Researcher: The target is a thioredoxin family protein from Leptospira, possibly one domain of it.
Target sequence: MEIQLVYETTCPNKETTKRLIENILLTHGILTDIIEIDKDDPNAPNFAKNLSSPTILIDGKDIEEGTEGPGGNSCRLYKNESGKLSGIPPRHLLENAILEANRKIH
Starting binder, a nanobody numbered sequentially along the chain: QVQLQESGGGLVQPGGSLRLSCAASGSTFRIYQMGWYRQVPGKERELVATILINGRTDFADSARGRFTISRGNAKNTVYLQMNNLKPEDTAVYYCWSLAYDPPSEVTWGQGTQVTVSS

This is the structural model for those sequences.
């Protein structure tokens, strides 16, 4: 399982999202690294340049397919359980995606 | 807390222009991103344009090339300049803001009606 965290250099939600992923991995005893991709790095892969911040890919697949924003110059918004939009992915979205991907390898 | 107040909506003929304004007040130092969504009755709100605190902008494909977004000198007011308006641009336009700090939730304005009548 490969986890990529794509973010804008100044994104205020990157660290909170990273800590949430780390907590989920620890809670379920999953040993994997988080690959951090700064989309503002000139050497960033082309696929990252068009993604909003933050975006989480698991085995190359977005955790919430079909919800990408208009382009790379916007914060990515996630609908939380209360129906409000937030710049931080809800835990259940991340947890479900991680557990599904982890199940596929065992 | 942040409060948003929109203005500038109205009735315009096809091909016309409108300039929407959104003034933020309250804890405005927390604002990371502002922008505009619009909602046609019976549909979900859709993104129109965004502007980050660092000046970066983005647009939905339907707005690109016709609309511009800018920020006022104090960075607490954003403007949406809408040119070459079409009947399909008819909607309620909502200003929104996103805060730096968790839970990083969107704050919405009350909305302003834009009507493009053929």

Modeller: The structures and the binding outcomes here are both computed from models of the interface; neither is measured by experiment.

Researcher: The first step is L52I. Leu52 sits in the binder's CDR2 and only grazes Glu8, Asn73 and Cys75 of the target. Does the L52I variant enhance binding of the binder to the target?

Modeller: No, it is predicted to reduce binding, so the starting design stays the current lead. The model doesn't settle on a reliable placement for Ile52, so there are no new contacts to read. Leucine and isoleucine are both greasy and equal in size, and nothing visible explains the drop.

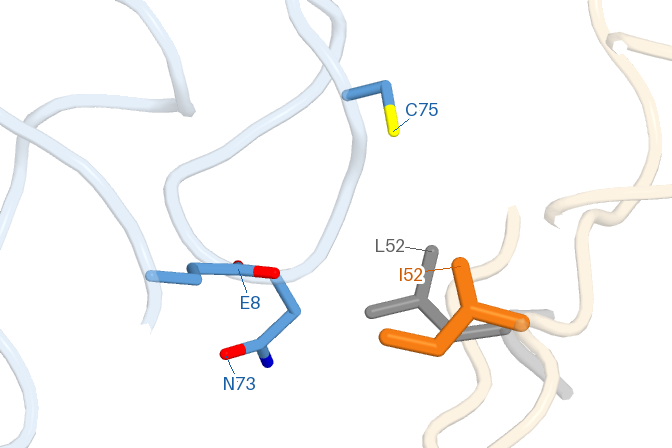
Close-up of L52I, with the old side chain in gray, the new one in orange and target residues Glu8, Asn73 and Cys75 in blue. In every panel, a dashed line is a polar contact in that particular model; the discussion ignores those that don't recur across predictions.

Researcher: Next is Y100D, in CDR3. The binder's Tyr100 lies against Pro12 of the target. What is the expected binding outcome of Y100D?

Modeller: Probably much diminished binding, and the starting design remains the current lead. The position of Asp100 is too uncertain to list its contacts. The substitution trades a large aromatic ring for a small, charged side chain, but without a dependable pose I can't say how that causes the loss.

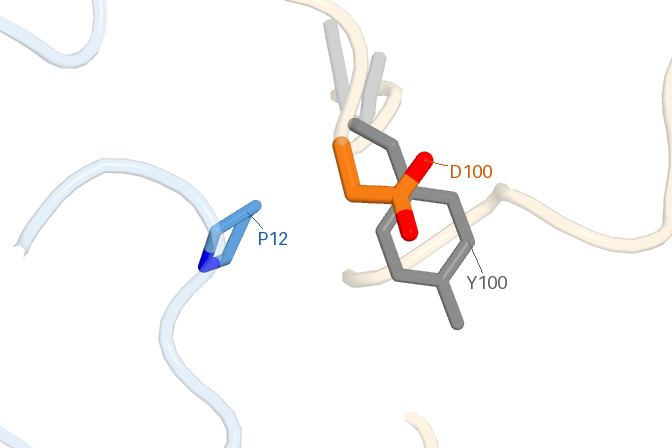
Close-up of Y100D beside target residue Pro12.

Researcher: Back to position 52, with L52Q. The old Leu52 makes only light contact with Glu8, Asn73 and Cys75. How does the L52Q variant stack up against the current lead on binding?

Modeller: Ahead of it, by prediction, so L52Q is carried forward. Gln52 hydrogen-bonds to the target's Glu8 and, through its side chain, to the backbone of Asn73. Elsewhere, the binder's Pro102 loses its contact with Ile88. The likely reason for the gain is polarity: an amide can hydrogen-bond to these polar neighbours, and leucine can't.

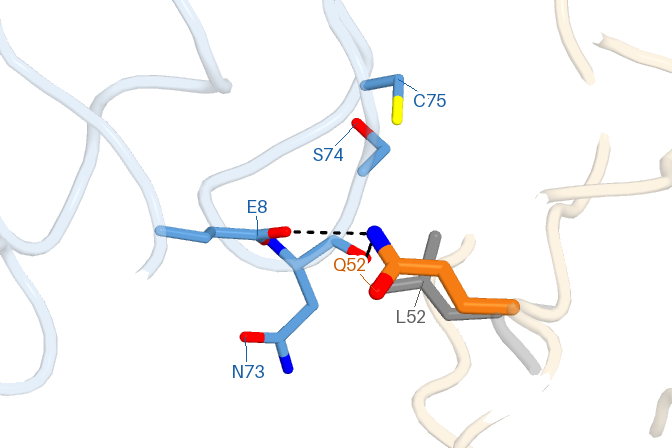
Close-up of L52Q with target residues Glu8, Asn73, Ser74 and Cys75.

Researcher: This step makes three substitutions at once: Q33E/Y100D/P103G. In CDR1, Gln33 rests on Cys75 and its side chain hydrogen-bonds to that residue's backbone. In CDR3, Tyr100 lies against Pro12, and the backbone of Pro103 hydrogen-bonds to Ser86. Does the Q33E/Y100D/P103G variant enhance binding?

Modeller: Yes, it is predicted to enhance binding, and all three join L52Q in the current lead. Glu33 keeps the bond to the Cys75 backbone and now also lies against Ser74. Asp100 just brushes Pro12, and the backbone of Gly103 bonds to Asn13 instead of Ser86.

Researcher: Does anything change around them?

Modeller: Yes. The binder's Tyr32 now hydrogen-bonds to Glu8 and sits against Thr10, and Asp58 bonds to Ser74. In exchange, Leu98 leaves Leu77, and Ser104 loses its hydrogen bonds to Asn13 and Gly87. The three substitutions arrive together, so none can be credited with the gain.

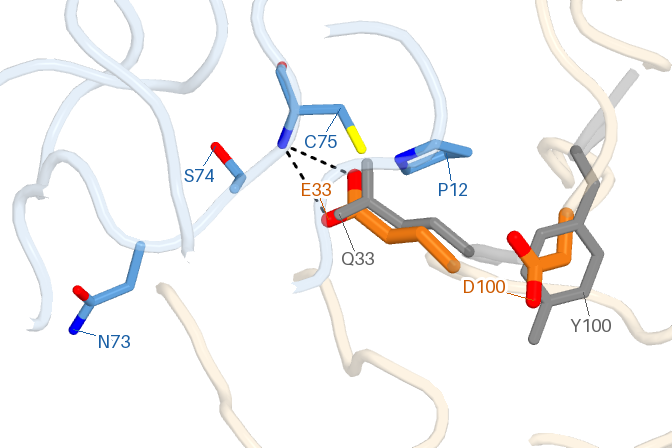
Close-up of Q33E and Y100D, from the Q33E/Y100D/P103G variant, with target residues Pro12, Asn73, Ser74 and Cys75.

Researcher: Now Q52P. In the current lead, Gln52 hydrogen-bonds to Glu8 and to the backbone of Asn73. What is the expected binding outcome of Q52P?

Modeller: Probably much diminished binding, so Gln52 stays. Pro52 only skims Asn73. The binder's Arg56 also loses its salt bridge with Glu8, and Asp58 its hydrogen bond to Ser74. Proline's side chain can't hydrogen-bond, which probably accounts for part of the loss.

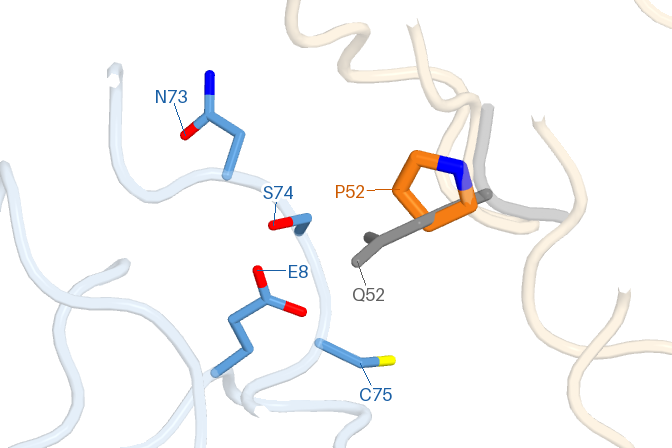
Close-up of Q52P with target residues Glu8, Asn73, Ser74 and Cys75.

Researcher: The next step moves to the far end of CDR3, with E105N. Glu105 hydrogen-bonds to the target's Asn80 and lies along Lys84. How does the E105N variant stack up against the current lead?

Modeller: Behind it, by prediction, and Glu105 is kept. Asn105 holds no lasting contact with the target. It is shorter than glutamate and carries no charge, so it is probably a poorer partner for a lysine.

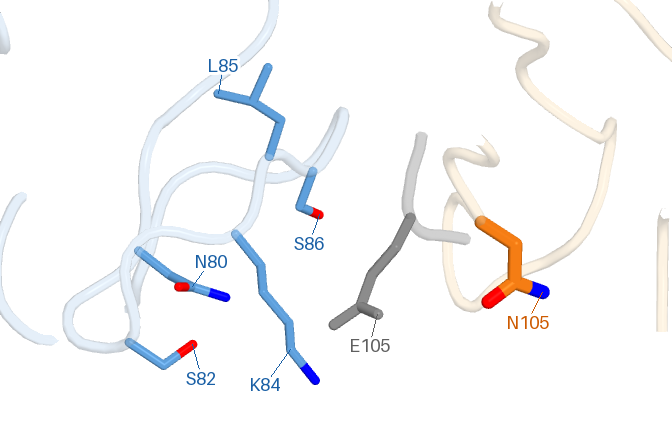
Close-up of E105N with target residues Asn80, Ser82, Lys84, Leu85 and Ser86.

Researcher: S104Y is next door. In the current lead, Ser104 touches Leu85, Ser86 and Gly87 only lightly. Does the S104Y variant enhance binding?

Modeller: No, it is predicted to reduce binding greatly, and Ser104 stays. The model gives no trustworthy position for Tyr104. Tyrosine is far bulkier than serine, so crowding is a reasonable guess, though no contacts are available to confirm it.

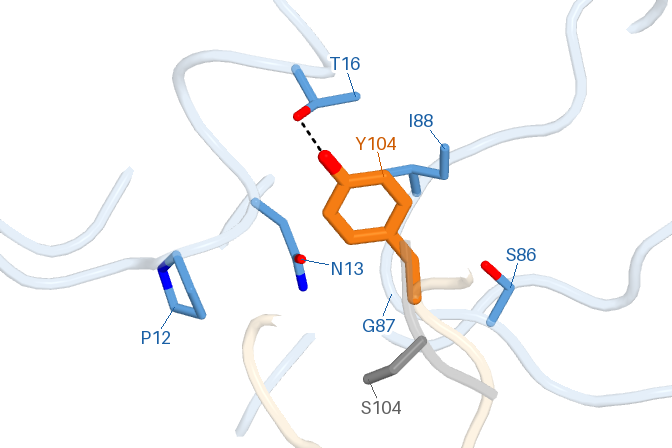
Close-up of S104Y with target residues Pro12, Asn13, Thr16, Ser86, Gly87 and Ile88.

Researcher: Then E33R, which reverses a charge in CDR1. Glu33 rests against Ser74 and Cys75, and its side chain bonds to the Cys75 backbone. What is the expected binding outcome of E33R?

Modeller: Probably much diminished binding, so Glu33 stays. Yet Arg33 does find partners: a salt bridge with Glu8, a hydrogen bond to the Asn73 backbone and contact with Cys75.

Researcher: So what is lost?

Modeller: The bond to the Cys75 backbone goes. Nearby, Tyr32 gives up its hydrogen bond to Thr10 but reaches Cys11, Thr50 leaves Ser74, and Gln52 swaps the Asn73 backbone for Thr10. The new salt bridge evidently doesn't make up for the change, but the contacts alone don't explain so large a drop.

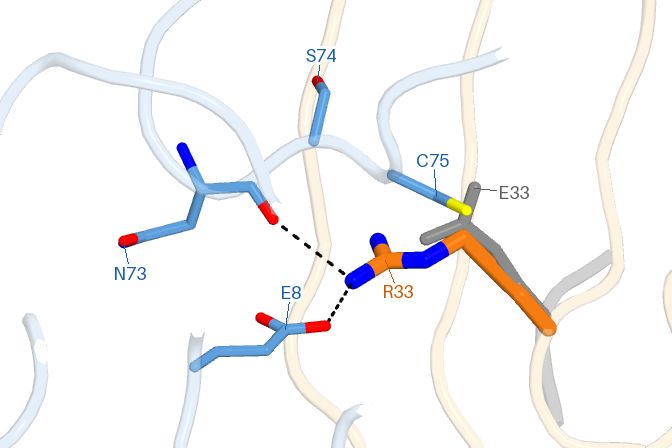
Close-up of E33R with target residues Glu8, Asn73, Ser74 and Cys75.

Researcher: The next step is Y32H, also in CDR1. Tyr32 hydrogen-bonds to Glu8 and Thr10 and lies against Thr10, Pro12 and Cys75. How does the Y32H variant stack up against the current lead?

Modeller: Roughly level, by prediction, and the lead keeps Tyr32. His32 still covers Thr10 and Pro12 but loses both hydrogen bonds and the contact with Cys75. Gln52 also loses its bond to the Asn73 backbone. Histidine is still a flat aromatic ring, which may be why so little changes overall.

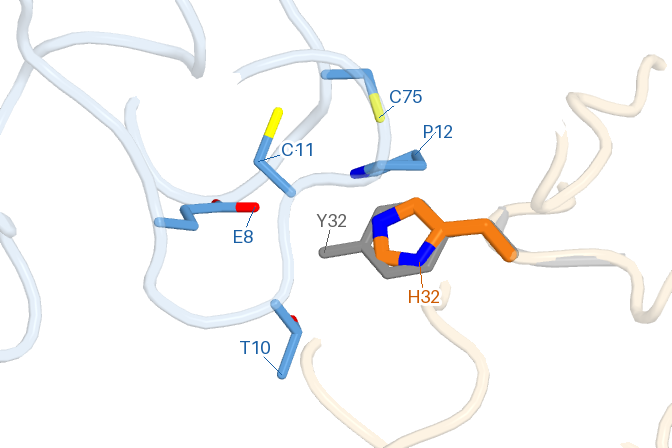
Close-up of Y32H with target residues Glu8, Thr10, Cys11, Pro12 and Cys75.

Researcher: Position 33 again, with E33L. Glu33 still touches Ser74 and Cys75 and bonds to the Cys75 backbone. Does the E33L variant enhance binding?

Modeller: No, it is predicted to reduce binding greatly, and Glu33 remains. Leu33 keeps only its contact with Cys75. Around it, Tyr32 loses its bond to Thr10, Thr50 its contact with Ser74, and Gln52 its bond to the Asn73 backbone. A leucine side chain can't hydrogen-bond, so the lost link to the Cys75 backbone is a likely contributor.

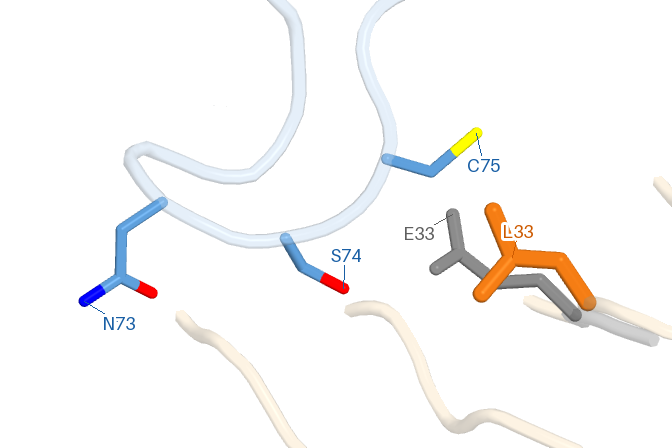
Close-up of E33L with target residues Asn73, Ser74 and Cys75.

Researcher: Now W96I, in CDR3. The binder's Trp96 sits against Leu77 of the target. What is the expected binding outcome of W96I?

Modeller: Probably improved binding, so Ile96 joins the current lead. Oddly, Ile96 has no lasting contact with the target. The one gain is a hydrogen bond from the side chain of Asp58 to the Ser74 backbone. The contacts don't really explain the improvement; they suggest only that the large tryptophan ring isn't needed here.

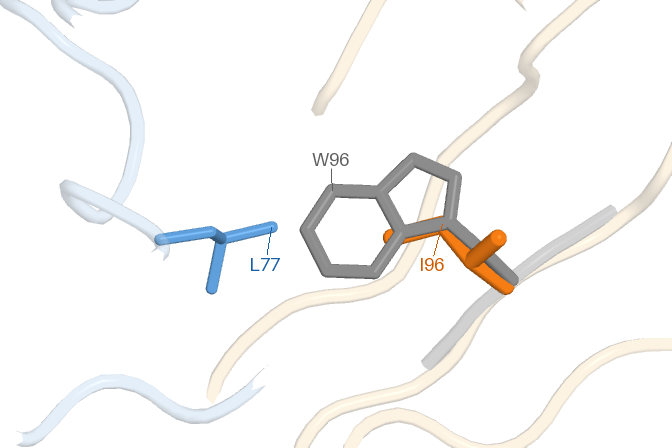
Close-up of W96I with target residue Leu77.

Researcher: The next step is D100Y, which restores the original tyrosine in the current lead. Asp100 only brushes Pro12. How does the D100Y variant stack up against the lead?

Modeller: Behind it, by prediction, so Asp100 stays. Tyr100 does settle back against Pro12, but that extra contact brings no predicted benefit.

Researcher: Yet Y100D on its own lowers predicted binding in the starting design.

Modeller: Yes, so the preference at position 100 appears to depend on the rest of the binder. The contacts don't show which of the other substitutions matters.

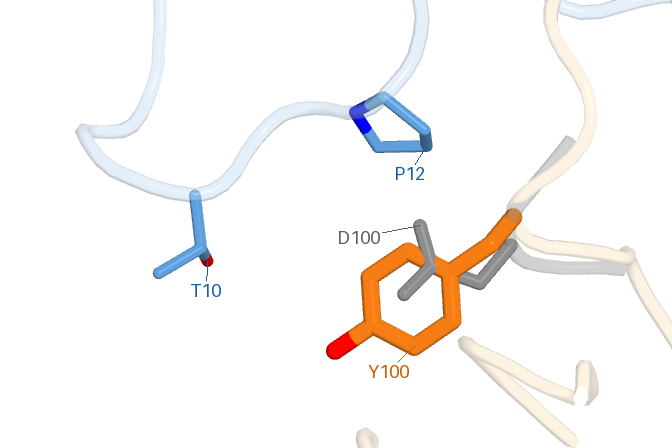
Close-up of D100Y with target residues Thr10 and Pro12.

Researcher: E33R comes up again, this time with Ile96 in place. Glu33 has the same contacts as before, with Ser74, Cys75 and the Cys75 backbone. Does the E33R variant enhance binding now?

Modeller: No, it is again predicted to reduce binding greatly, and Glu33 is kept. This time the model can't place Arg33 reliably, so there are no contacts to interpret. With or without Trp96, a positive charge is predicted to suit this spot badly.

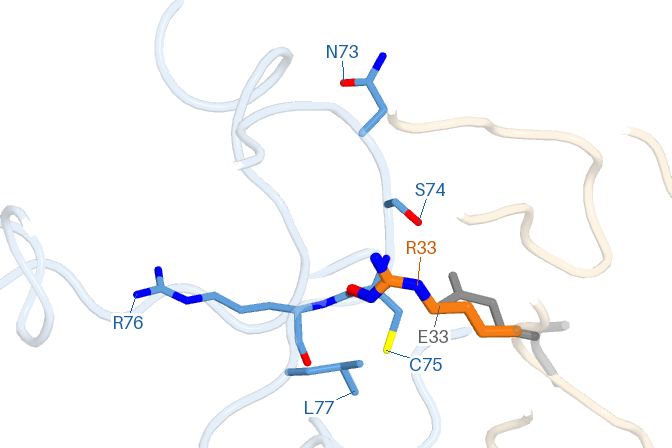
Close-up of E33R in the lead carrying Ile96, with target residues Asn73, Ser74, Cys75, Arg76 and Leu77.

Researcher: Y32F removes just the hydroxyl group of Tyr32, which bonds to Glu8 and Thr10 while the ring covers Thr10, Pro12 and Cys75. What is the expected binding outcome of Y32F?

Modeller: Probably unchanged binding, and the lead keeps Tyr32. Phe32 covers the same three residues without either hydrogen bond. That suggests the ring matters more here than the hydroxyl.

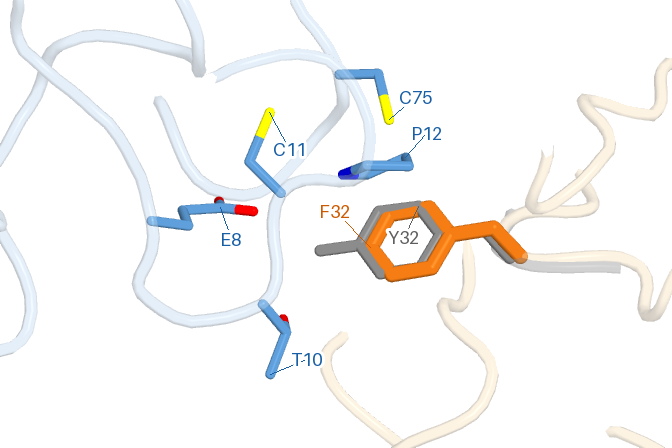
Close-up of Y32F with target residues Glu8, Thr10, Cys11, Pro12 and Cys75.

Researcher: And Y32N, which removes the ring too? Tyr32's contacts are the ones just described. How does the Y32N variant stack up against the current lead?

Modeller: Behind it, by prediction, so Tyr32 stays. Asn32 only glances against Pro12 and Cys75. The binder's Arg56 no longer sits close to the like-charged Lys39, but that relief doesn't rescue the variant. Asparagine is small and not aromatic, so it probably covers this patch poorly.

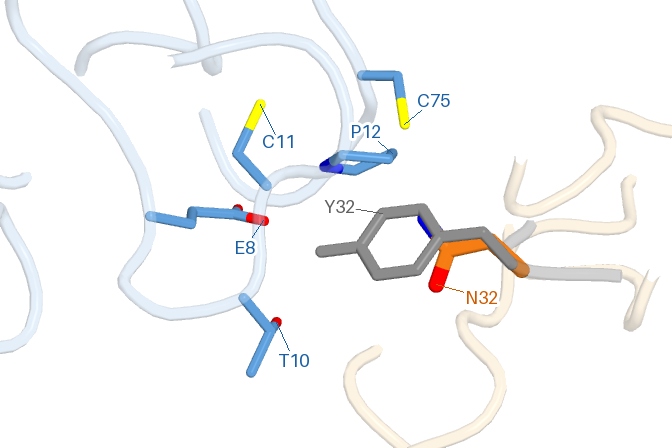
Close-up of Y32N with target residues Glu8, Thr10, Cys11, Pro12 and Cys75.

Researcher: The next step returns to CDR2, with D58E. Asp58 hydrogen-bonds to the backbone of Gly71, Gly72, Asn73 and Ser74 and to the Ser74 side chain, and it lies against Gly71, Asn73 and Ser74. Does the D58E variant enhance binding?

Modeller: No, binding is predicted to be unaltered, and Asp58 stays in the lead. Glu58 keeps backbone bonds to Gly72 and Asn73 only, but it also reaches Pro70. Both side chains are acidic, which fits the small effect.

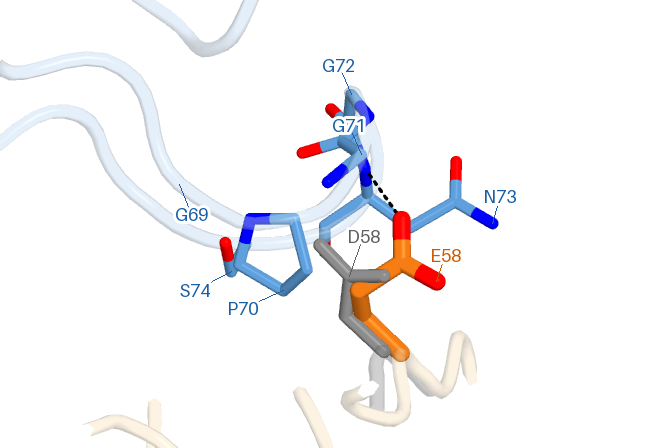
Close-up of D58E with target residues Gly69, Pro70, Gly71, Gly72, Asn73 and Ser74.

Researcher: Now A99S, in CDR3. Ala99 touches Pro12 only faintly. What is the expected binding outcome of A99S?

Modeller: Probably unchanged binding, so Ala99 is kept. Ser99 touches Pro12 just as faintly, while the neighbouring Asp100 now rests against it. Both side chains are small, and this one has little to do with the target.

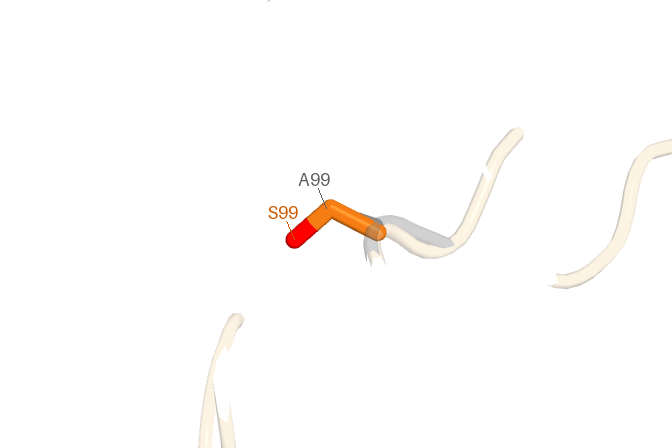
Close-up of A99S, where no target residue is close enough to be drawn.

Researcher: Which design is best overall?

Modeller: The lead carrying Q33E, L52Q, W96I, Y100D and P103G. It is predicted to bind far better than the starting design.
Final binder sequence: QVQLQESGGGLVQPGGSLRLSCAASGSTFRIYEMGWYRQVPGKERELVATIQINGRTDFADSARGRFTISRGNAKNTVYLQMNNLKPEDTAVYYCISLADDPGSEVTWGQGTQVTVSS

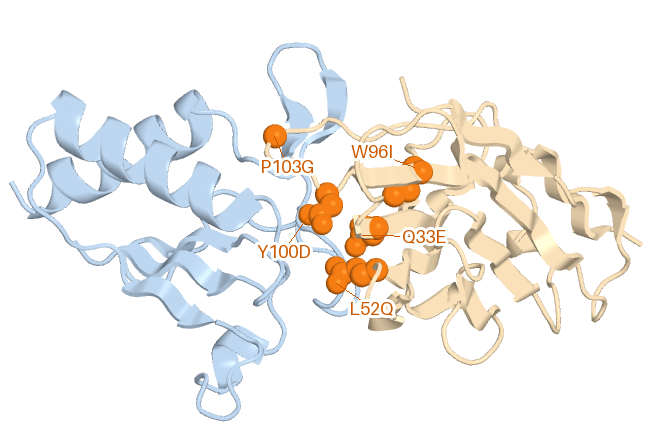
The whole final complex, with the target in pale blue, the binder in pale orange and the side chains that differ from the start as orange spheres.

Researcher: So what does this target want from a binder?

Modeller: The predictions favor polar, well-matched side chains around the target's Glu8 and its loop from Gly71 to Cys75. At position 33, keep glutamate, which bonds to the Cys75 backbone; arginine and leucine both fare much worse. At 52, glutamine is favored for its bonds to Glu8 and Asn73, while leucine, isoleucine and proline all look poorer. At 58, use an acid; aspartate and glutamate come out level.

Researcher: And around Thr10 and Pro12?

Modeller: Put an aromatic ring at position 32. Tyrosine, phenylalanine and histidine are about equal, and asparagine is worse. Position 100 is less certain: aspartate is favored in the later lead, but not in the starting design.

Researcher: What about the rest of CDR3?

Modeller: Keep glutamate at 105, facing Asn80 and Lys84, and avoid a bulky tyrosine at 104. Isoleucine is favored over tryptophan at 96, for reasons the contacts leave open. Glycine at 103 is tested only alongside other substitutions, so its own value is unknown. Arg56, which pairs with Glu8 and Asp40, and Val106, which sits against Leu77 and Leu85, look useful in the final model, but neither is varied here.